User: What chemical problem does this site on Encephalitozoon translation initiation factor IF-5A pose for a 63-residue minibinder?

Expert: It mixes acidic side chains with hydrophobic ones, on strands lying beside a helix end and a polar loop. A binder has to cover the greasy parts while accommodating the charges and exposed backbone. All structures and binding outcomes here are computed, not measured.

User: The target sequence is: MEKLRFEETPTSPKDIRSGNYIKIEVNGQMKSAQVLETSSVKNGKHGAAKTTISSKILSTGSNHKGIYTANDSIIVCRPEKVQLKLIDISGTSITFTDSSGSFDSVDVAGRMSSEDVNKIVQTVEGSNSESFDLSLRVLPDFYKLESVRPSSGAGGTAAGG

The starting binder is: DDDGRMYFYDGRWWNAAELRAYQAEEARERRFARLSALLREQLQDPGGDPRIIAWAIRKIAEI

The two are predicted to dock like this:
């Protein structure tokens, strides 16, 4: 898998939207989370806005709630889309060719949810296909499965004919 | 530990243990076919990757 560079944007709390991926600090560590909902309120005579952001920490599935003011800055991450040609999965180890043509194996334990791993296994074990198109959304500390499906080119195309 | 249930699958009736074993064998056969097809493709390709060939041979031997 080639080295990825992640786009990170400092963002005002009021501009954060459901579905955004953000960095939050939990116990001194920066964690990736997906925003579930936001709300803003003004308190009293000062009119100071507070934005509450509820999110799900991707690595643990735990909920997080942060309360922010207009002076705070929140990093919004843009996940990188990664397309792989999946060849094999054994336990949590996946073997693939990446978009640059490199062959590699990666252990996704601790970086992919058990649900996503099981979906990959079920798709692979339930199909006669020779390879699978695997689409991931990648963050520095987490792989989110977007889709996995049998590759349409398994028996058909002699490259160049 | 089955409860006496029978399952209809692939034109036959199975108890739970039999069905699990049968489906595990189906998955193993699919994996063998998949890795064998990859190996053939690599061997027939003039630009075939020796690392993929060696890996595939090793994995097939483990099945």
């Amino acid at each position: 898998m080639e080295k990825l560079r992640f786009e990170e944007t400092p963002t005002s709390p009021k501009d954060i939207r459901s579905g955004n991926y953000i960095k939050i600090e939990v116990n001194g560590q920066m964690k990736s989370a997906q925003v579930l909902e936001t709300s803003s309120v003004k308190n009293g005579k000062h009119g100071a806005a507070k934005t509450t952001i509820s999110s799900k920490i991707l690595s643990t599935g735990s909920n997080h709630k942060g309360i922010y003011t207009a002076n705070d800055s929140i990093i919004v991450c843009r996940p990188e889309k990664v397309q792989l040609k999946l060849i094999d999965i054994s336990g949590t180890s996946i073997t693939f060719t990446d978009s640059s043509g490199s062959f590699d194996s990666v252990d996704v334990a601790g970086r992919m949810s058990s649900e996503d791993v099981n979906k990959i296994v079920q798709t692979v074990e339930g199909s006669n296909s020779e390879s699978f198109d695997l689409s991931l959304r990648v963050l520095p500390d987490f792989y989110k499965l977007e889709s996995v499906r049998p590759s349409s080119g398994a028996g058909g195309t002699a490259a160049g004919g | 530990d089955d409860d006496g249930r029978m399952y209809f699958y692939d034109g036959r009736w199975w108890n739970a243990a039999e069905l699990r074993a049968y489906q595990a064998e189906e998955a193993r056969e699919r994996r063998f076919a998949r890795l064998s097809a990859l190996l053939r493709e690599q061997l027939q390709d003039p630009g075939g990757d020796p690392r993929i060939i060696a890996w595939a041979i090793r994995k097939i031997a483990e099945i």

How do they meet?

Expert: On binder helix 1, R31 and R34 form salt bridges with target D88, while R30 and R34 hydrogen-bond to the target backbone. On helix 2, I52 and W55 rest against target F103. Each round is compared with the template, the best design so far.

User: What is the binding outcome of R30Q with R51I?

Expert: A predicted reduction. Binder R30 hydrogen-bonds to the backbone of target E125, while R51 on helix 2 only grazes F103. The variant has no reliable pose, and the two changes cannot be judged separately.

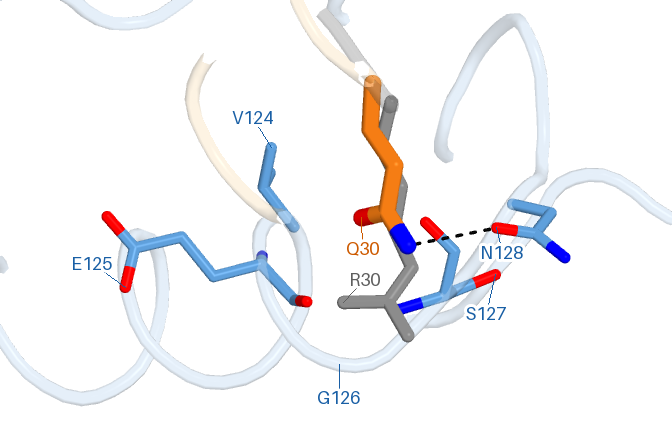
R30Q near target E125 and S127, with the old side chain gray, the new one orange and target residues blue. In every panel, a dashed line is a polar contact in that particular model; the text follows the consensus of the predictions, so the two can differ.

User: With R34K and R51I, would the complex be more or less stable?

Expert: Less stable, the prediction says. Binder R34 pairs with target D88, bonds to the I87 backbone and lies against S129, E130 and F132. Lysine keeps the charge but offers fewer hydrogen bonds, which may be why no convincing pose emerges, though R51I could also be responsible.

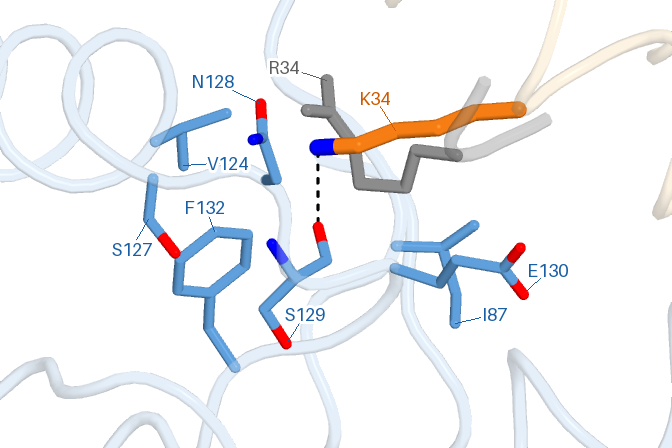
R34K among target I87, S129, E130 and F132.

User: Would you keep or drop R31K with L35F?

Expert: Drop it; predicted binding suffers. Binder R31 bridges to target D88, L35 has no consistent contact, and the variant's placement is uncertain. Lysine may pair less well or phenylalanine may crowd the site.

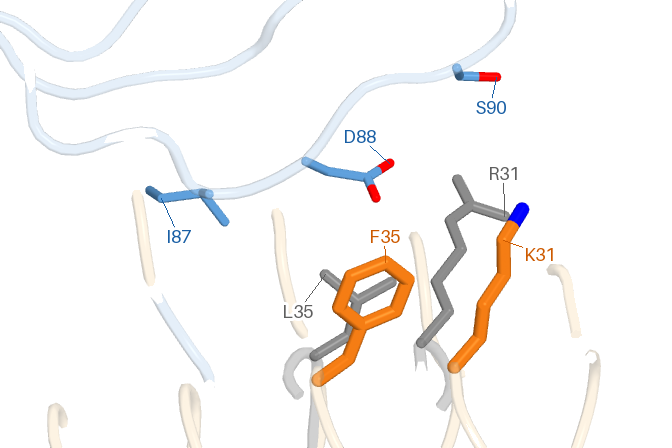
R31K and L35F beside target I87, D88 and S90.

User: How would you categorise R30E?

Expert: Affinity-reducing, as modelled. Glutamate cannot donate arginine's hydrogen bond to the target E125 backbone, and it brings negative charge to an acidic surface. Either could account for the lack of a dependable pose.

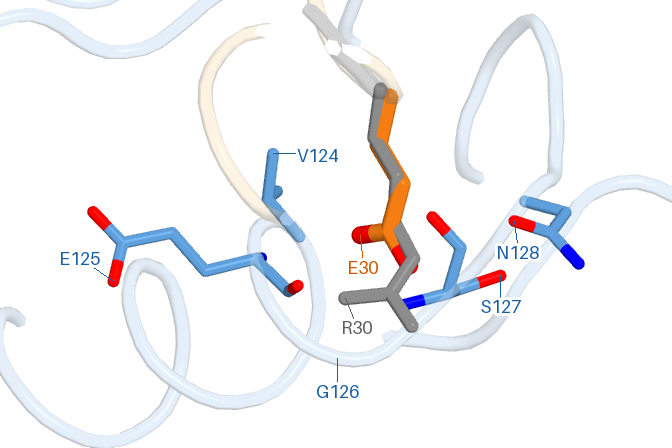
R30E, laid onto the earlier design's pose, near target E125 and S127.

User: What does W55M do to binding?

Expert: It is predicted to reduce it. Binder W55 spreads over target I87, D88, T95 and F103, whereas the methionine variant finds no clear position. A thin, flexible chain probably cannot replace that broad ring.

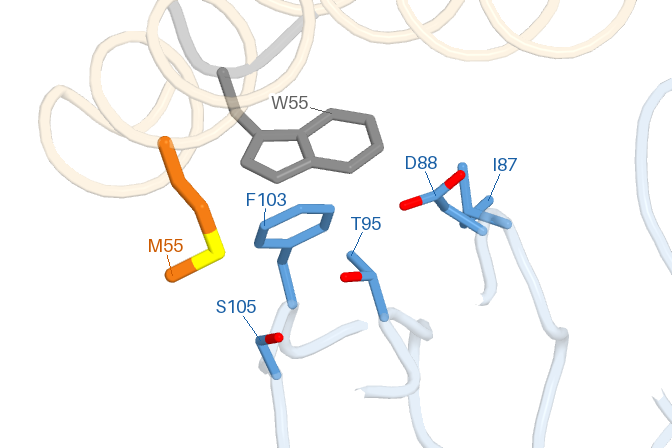
W55M facing target I87, D88, T95 and F103.

User: Would L38H with I52F make the complex more or less stable?

Expert: Far more stable, by prediction. On binder helix 1, L38 only brushes target I87, but H38 packs against it and hydrogen-bonds to the E130 backbone. On helix 2, F52 keeps the isoleucine's contact with target F103 and also reaches I87. Binder L35 now meets D88, while W55 leaves I87.

Enclosing I87 from both helices and adding a hydrogen bond plausibly explains the gain, though neither change can be credited alone. Both enter the template.

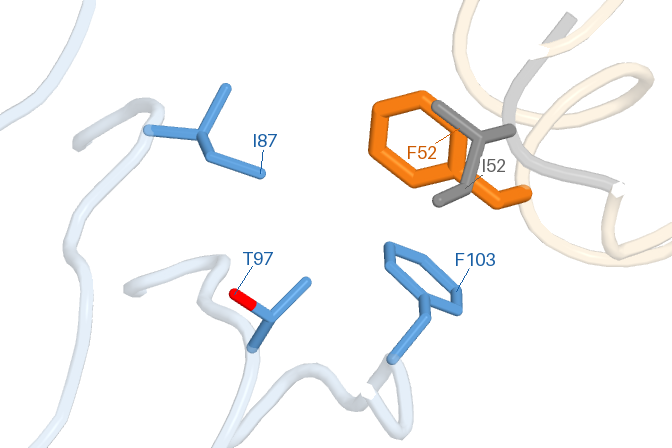
I52F beside target I87, T97 and F103.

User: Keep or drop F52K?

Expert: Drop it; expected binding suffers greatly. Binder F52 covers target I87 and F103, and with lysine no credible pose remains. A charged tip is presumably a poor partner for two hydrophobic side chains.

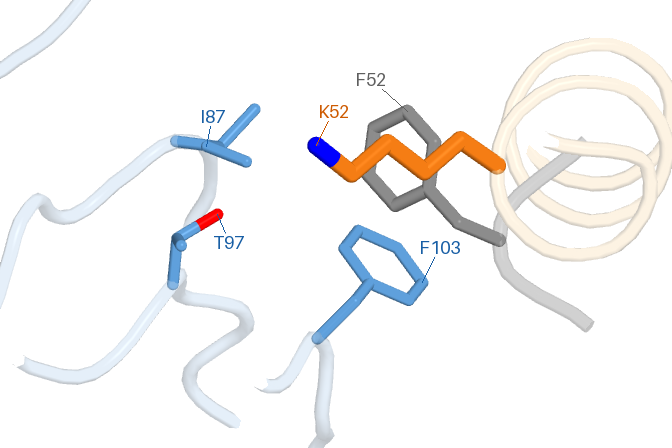
F52K beside target I87, T97 and F103.

User: Which category does A27D fall into?

Expert: Affinity-reducing, in the model. Binder A27, on helix 1, sits against target E125. Aspartate keeps the contact but puts like charges together, the likely cost. Binder R34 also trades its D88 salt bridge for a bond to the target S129 backbone.

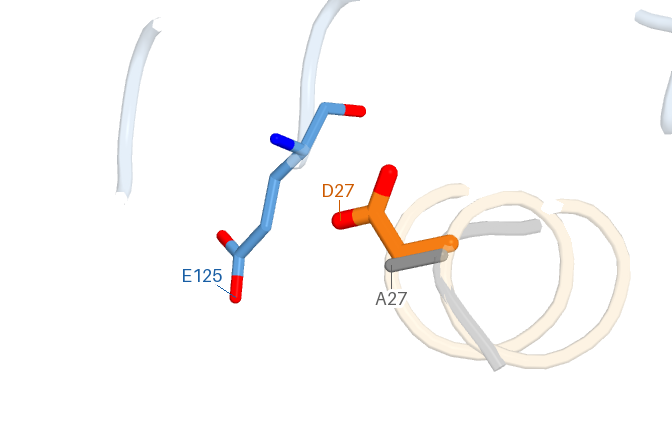
A27D next to target E125.

User: What is the outcome of H38E?

Expert: A large predicted reduction, with no trustworthy pose. Binder H38 both covers target I87 and bonds to the E130 backbone. Glutamate is ill-suited to covering a hydrophobic residue and may be repelled by the E130 side chain.

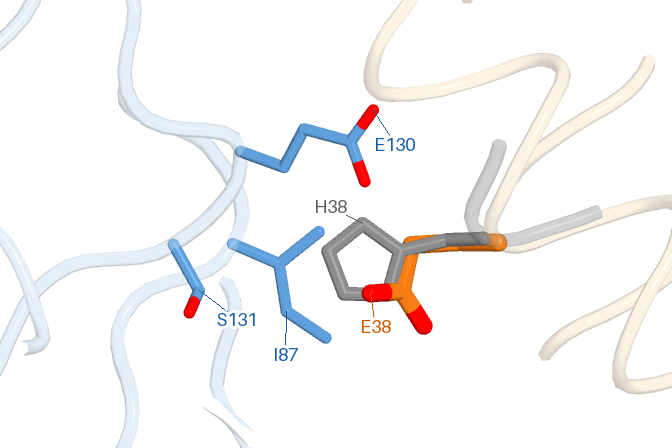
H38E near target I87, E130 and S131.

User: Is the complex more or less stable with W55I?

Expert: Less stable, as computed. Binder W55 rests on target D88, T95 and F103, but isoleucine holds no lasting contact. Binder R51 and K59 gain salt bridges to target D104 and D88 respectively, while R34 swaps D88 for the S129 backbone. These apparently cannot repay the lost ring, and as with methionine, being hydrophobic seems insufficient.

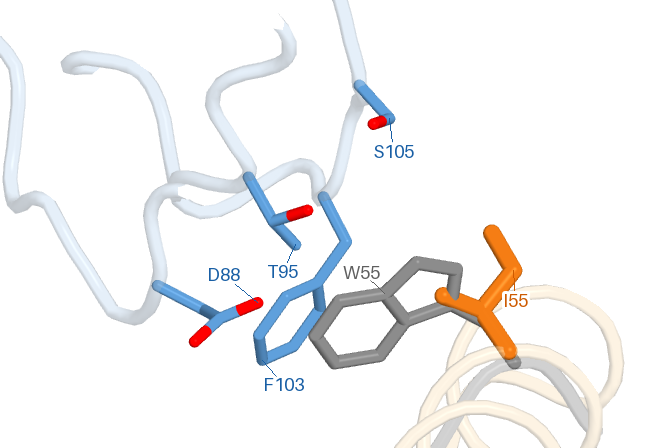
W55I facing target D88, T95 and F103.

User: Would you keep R34F with E41I?

Expert: No; predicted binding suffers badly, and the pose is unresolved. Removing binder E41 should relieve repulsion from target E130, but phenylalanine cannot make R34's bonds to D88 and the I87 backbone. This round does not separate the two effects.

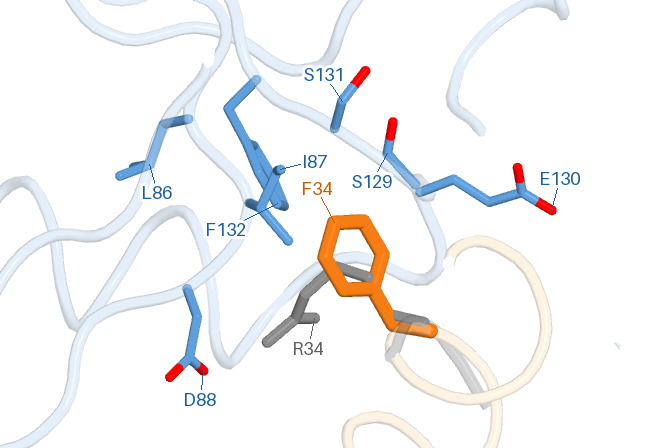
R34F, laid onto the earlier design's pose, among target I87, D88, E130 and F132.

User: How does L35M classify?

Expert: As affinity-reducing, by prediction. Leucine and methionine both lie against target D88. Binder R34 moves from D88 and I87 to the backbone of target V124, S127 and S129, and R30 loses touch with S127. These contacts do not clearly explain the decline.

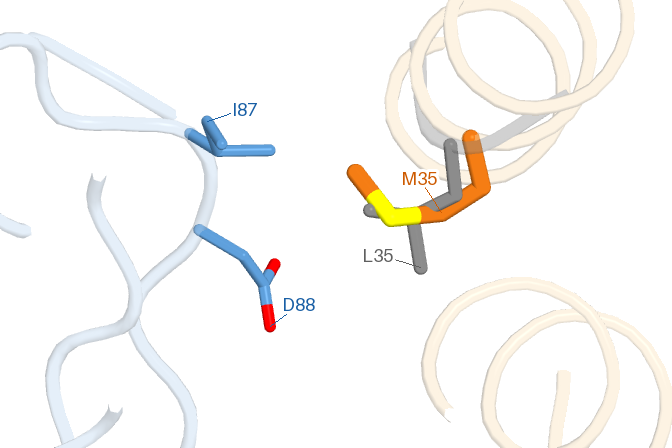
L35M beside target I87 and D88.

User: What happens to binding with R31E?

Expert: A steep reduction is predicted. The salt bridge from binder R31 to target D88 gives way to an acid that would face another acid, which likely explains why no firm pose is found.

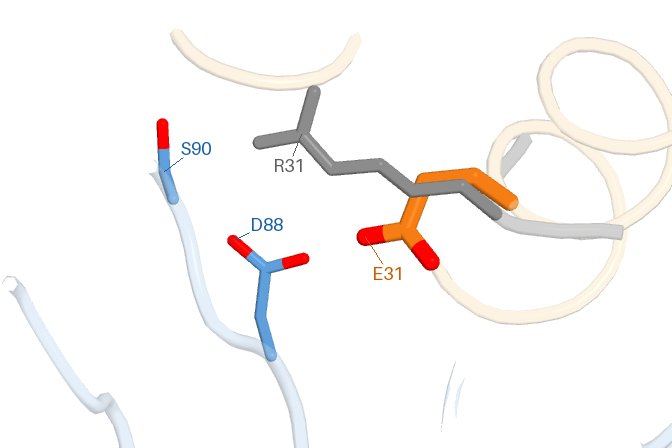
R31E, laid onto the earlier design's pose, near target D88 and S90.

User: Would L35A leave the complex more or less stable?

Expert: Much less stable, according to the model. Alanine gives up leucine's contact with target D88. Binder R31 also loses its salt bridge, A27 leaves target E125, and R34 shifts from the I87 backbone to that of V124, S127 and S129. Leucine's size and shape may help seat helix 1, with methionine a partial substitute.

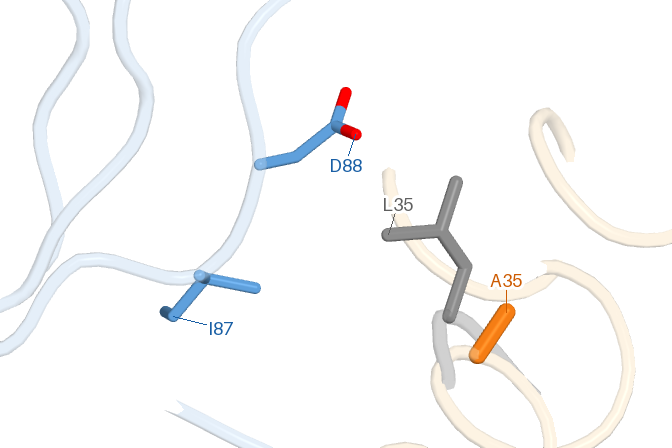
L35A beside target I87 and D88.

User: Keep or drop E41Y with W55Q?

Expert: Drop it; computed binding falls sharply, with no settled pose. Tyrosine removes a like charge near target E130, while glutamine removes the ring covering D88, T95 and F103. The earlier W55 changes cast suspicion on glutamine, but tyrosine's share is unknown.

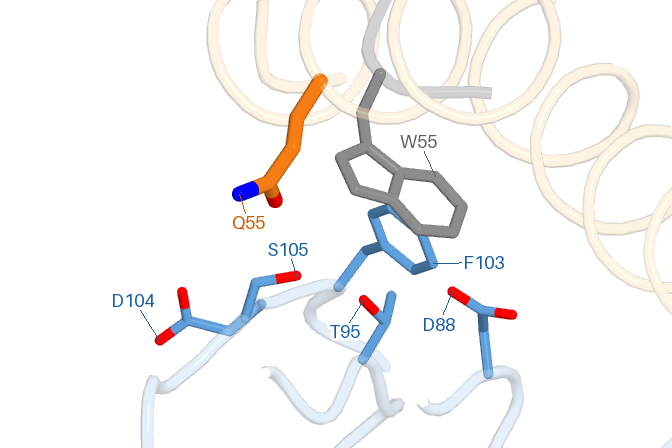
W55Q facing target D88, T95 and F103.

User: How would you categorise R34F alone?

Expert: Strongly affinity-reducing, as predicted, again without a reliable pose. So this change does great harm even without E41I. A ring might cover target F132, but this position seems to need arginine's charge and hydrogen bonds.

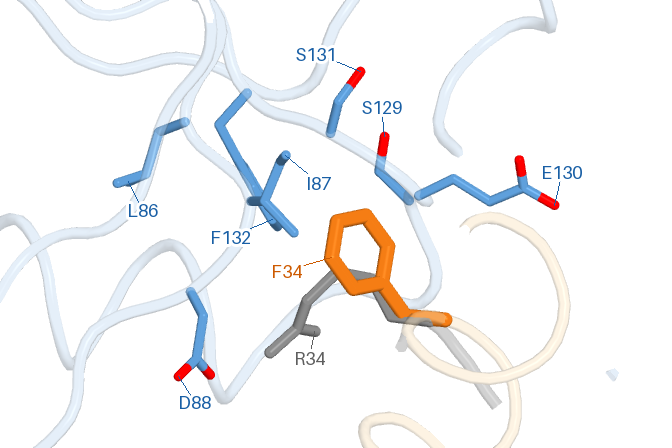
R34F alone, laid onto the earlier design's pose, among target I87, D88, E130 and F132.

User: What is the binding outcome of R30F?

Expert: A predicted improvement. Binder R30 bonds to the target E125 backbone and touches S127 and N128. Phenylalanine gives up that bond but lies across G126, S127 and N128, where the target helix runs into the loop. A broad, flat side chain may suit this surface, which would also fit glutamate faring poorly.

Binder R34 leaves D88 and I87 for the backbone of target V124, S127 and S129. That shift also appears in weaker variants, so it cannot explain the gain alone. R30F joins the template.

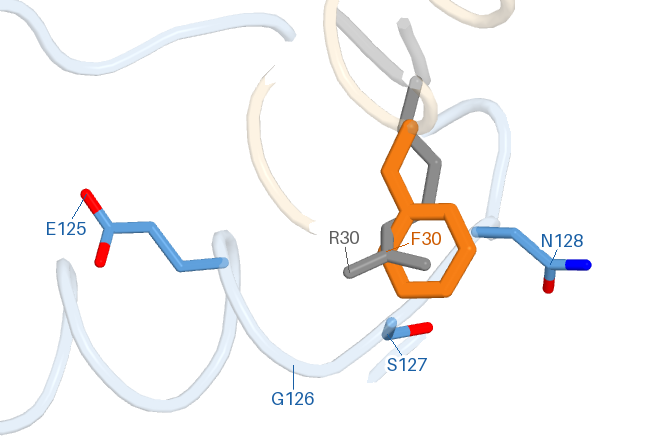
R30F beside target E125, G126, S127 and N128.

User: With R31N, is the complex more or less stable?

Expert: Far less stable, the model predicts, and no pose is well supported. Asparagine is short and neutral, so it cannot keep binder R31's salt bridge with target D88. Together with R31E, this suggests the position needs a positive charge that reaches the acid.

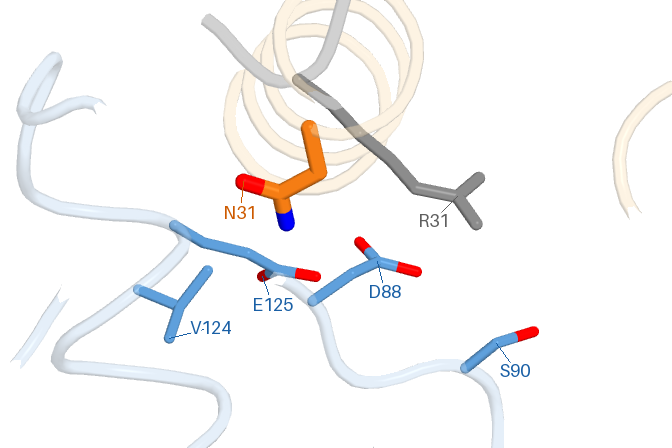
R31N near target D88, S90 and E125.

User: Which design is best overall?

Expert: The one carrying R30F, L38H and I52F. It is predicted to bind far better than the start, and its interface is modelled with confidence.

Its sequence is: DDDGRMYFYDGRWWNAAELRAYQAEEAREFRFARLSAHLREQLQDPGGDPRFIAWAIRKIAEI

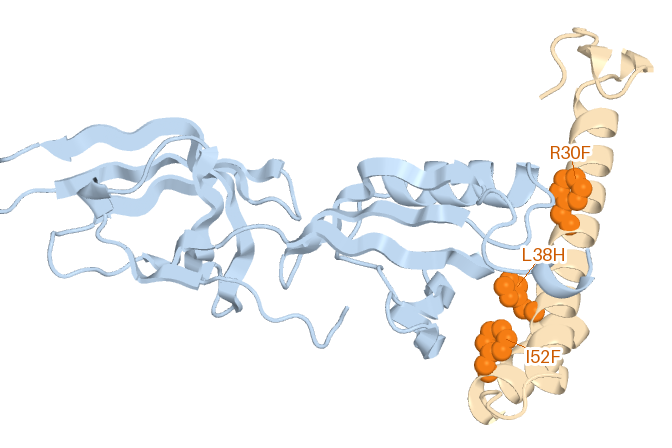
The whole final complex, target pale blue and binder pale orange, with the side chains that differ from the start as orange spheres.

User: What does this target want from a binder?

Expert: The predictions favor two arginines on binder helix 1: R31 to pair with target D88, and R34 to hydrogen-bond to the backbone of V124, S127 and S129. Around them they favor rings: F30 over target G126 to N128, H38 against I87 and the E130 backbone, F52 on I87 and F103, and W55 over D88 and T95. Leucine suits binder position 35, against D88.

They disfavor acids at binder positions 27, 30, 31 and 38, lysine at 52, phenylalanine at 34, and smaller side chains at 35 and 55. Binder E41 still sits near a like charge, target E130, but it is never changed alone, so the value of replacing it remains open.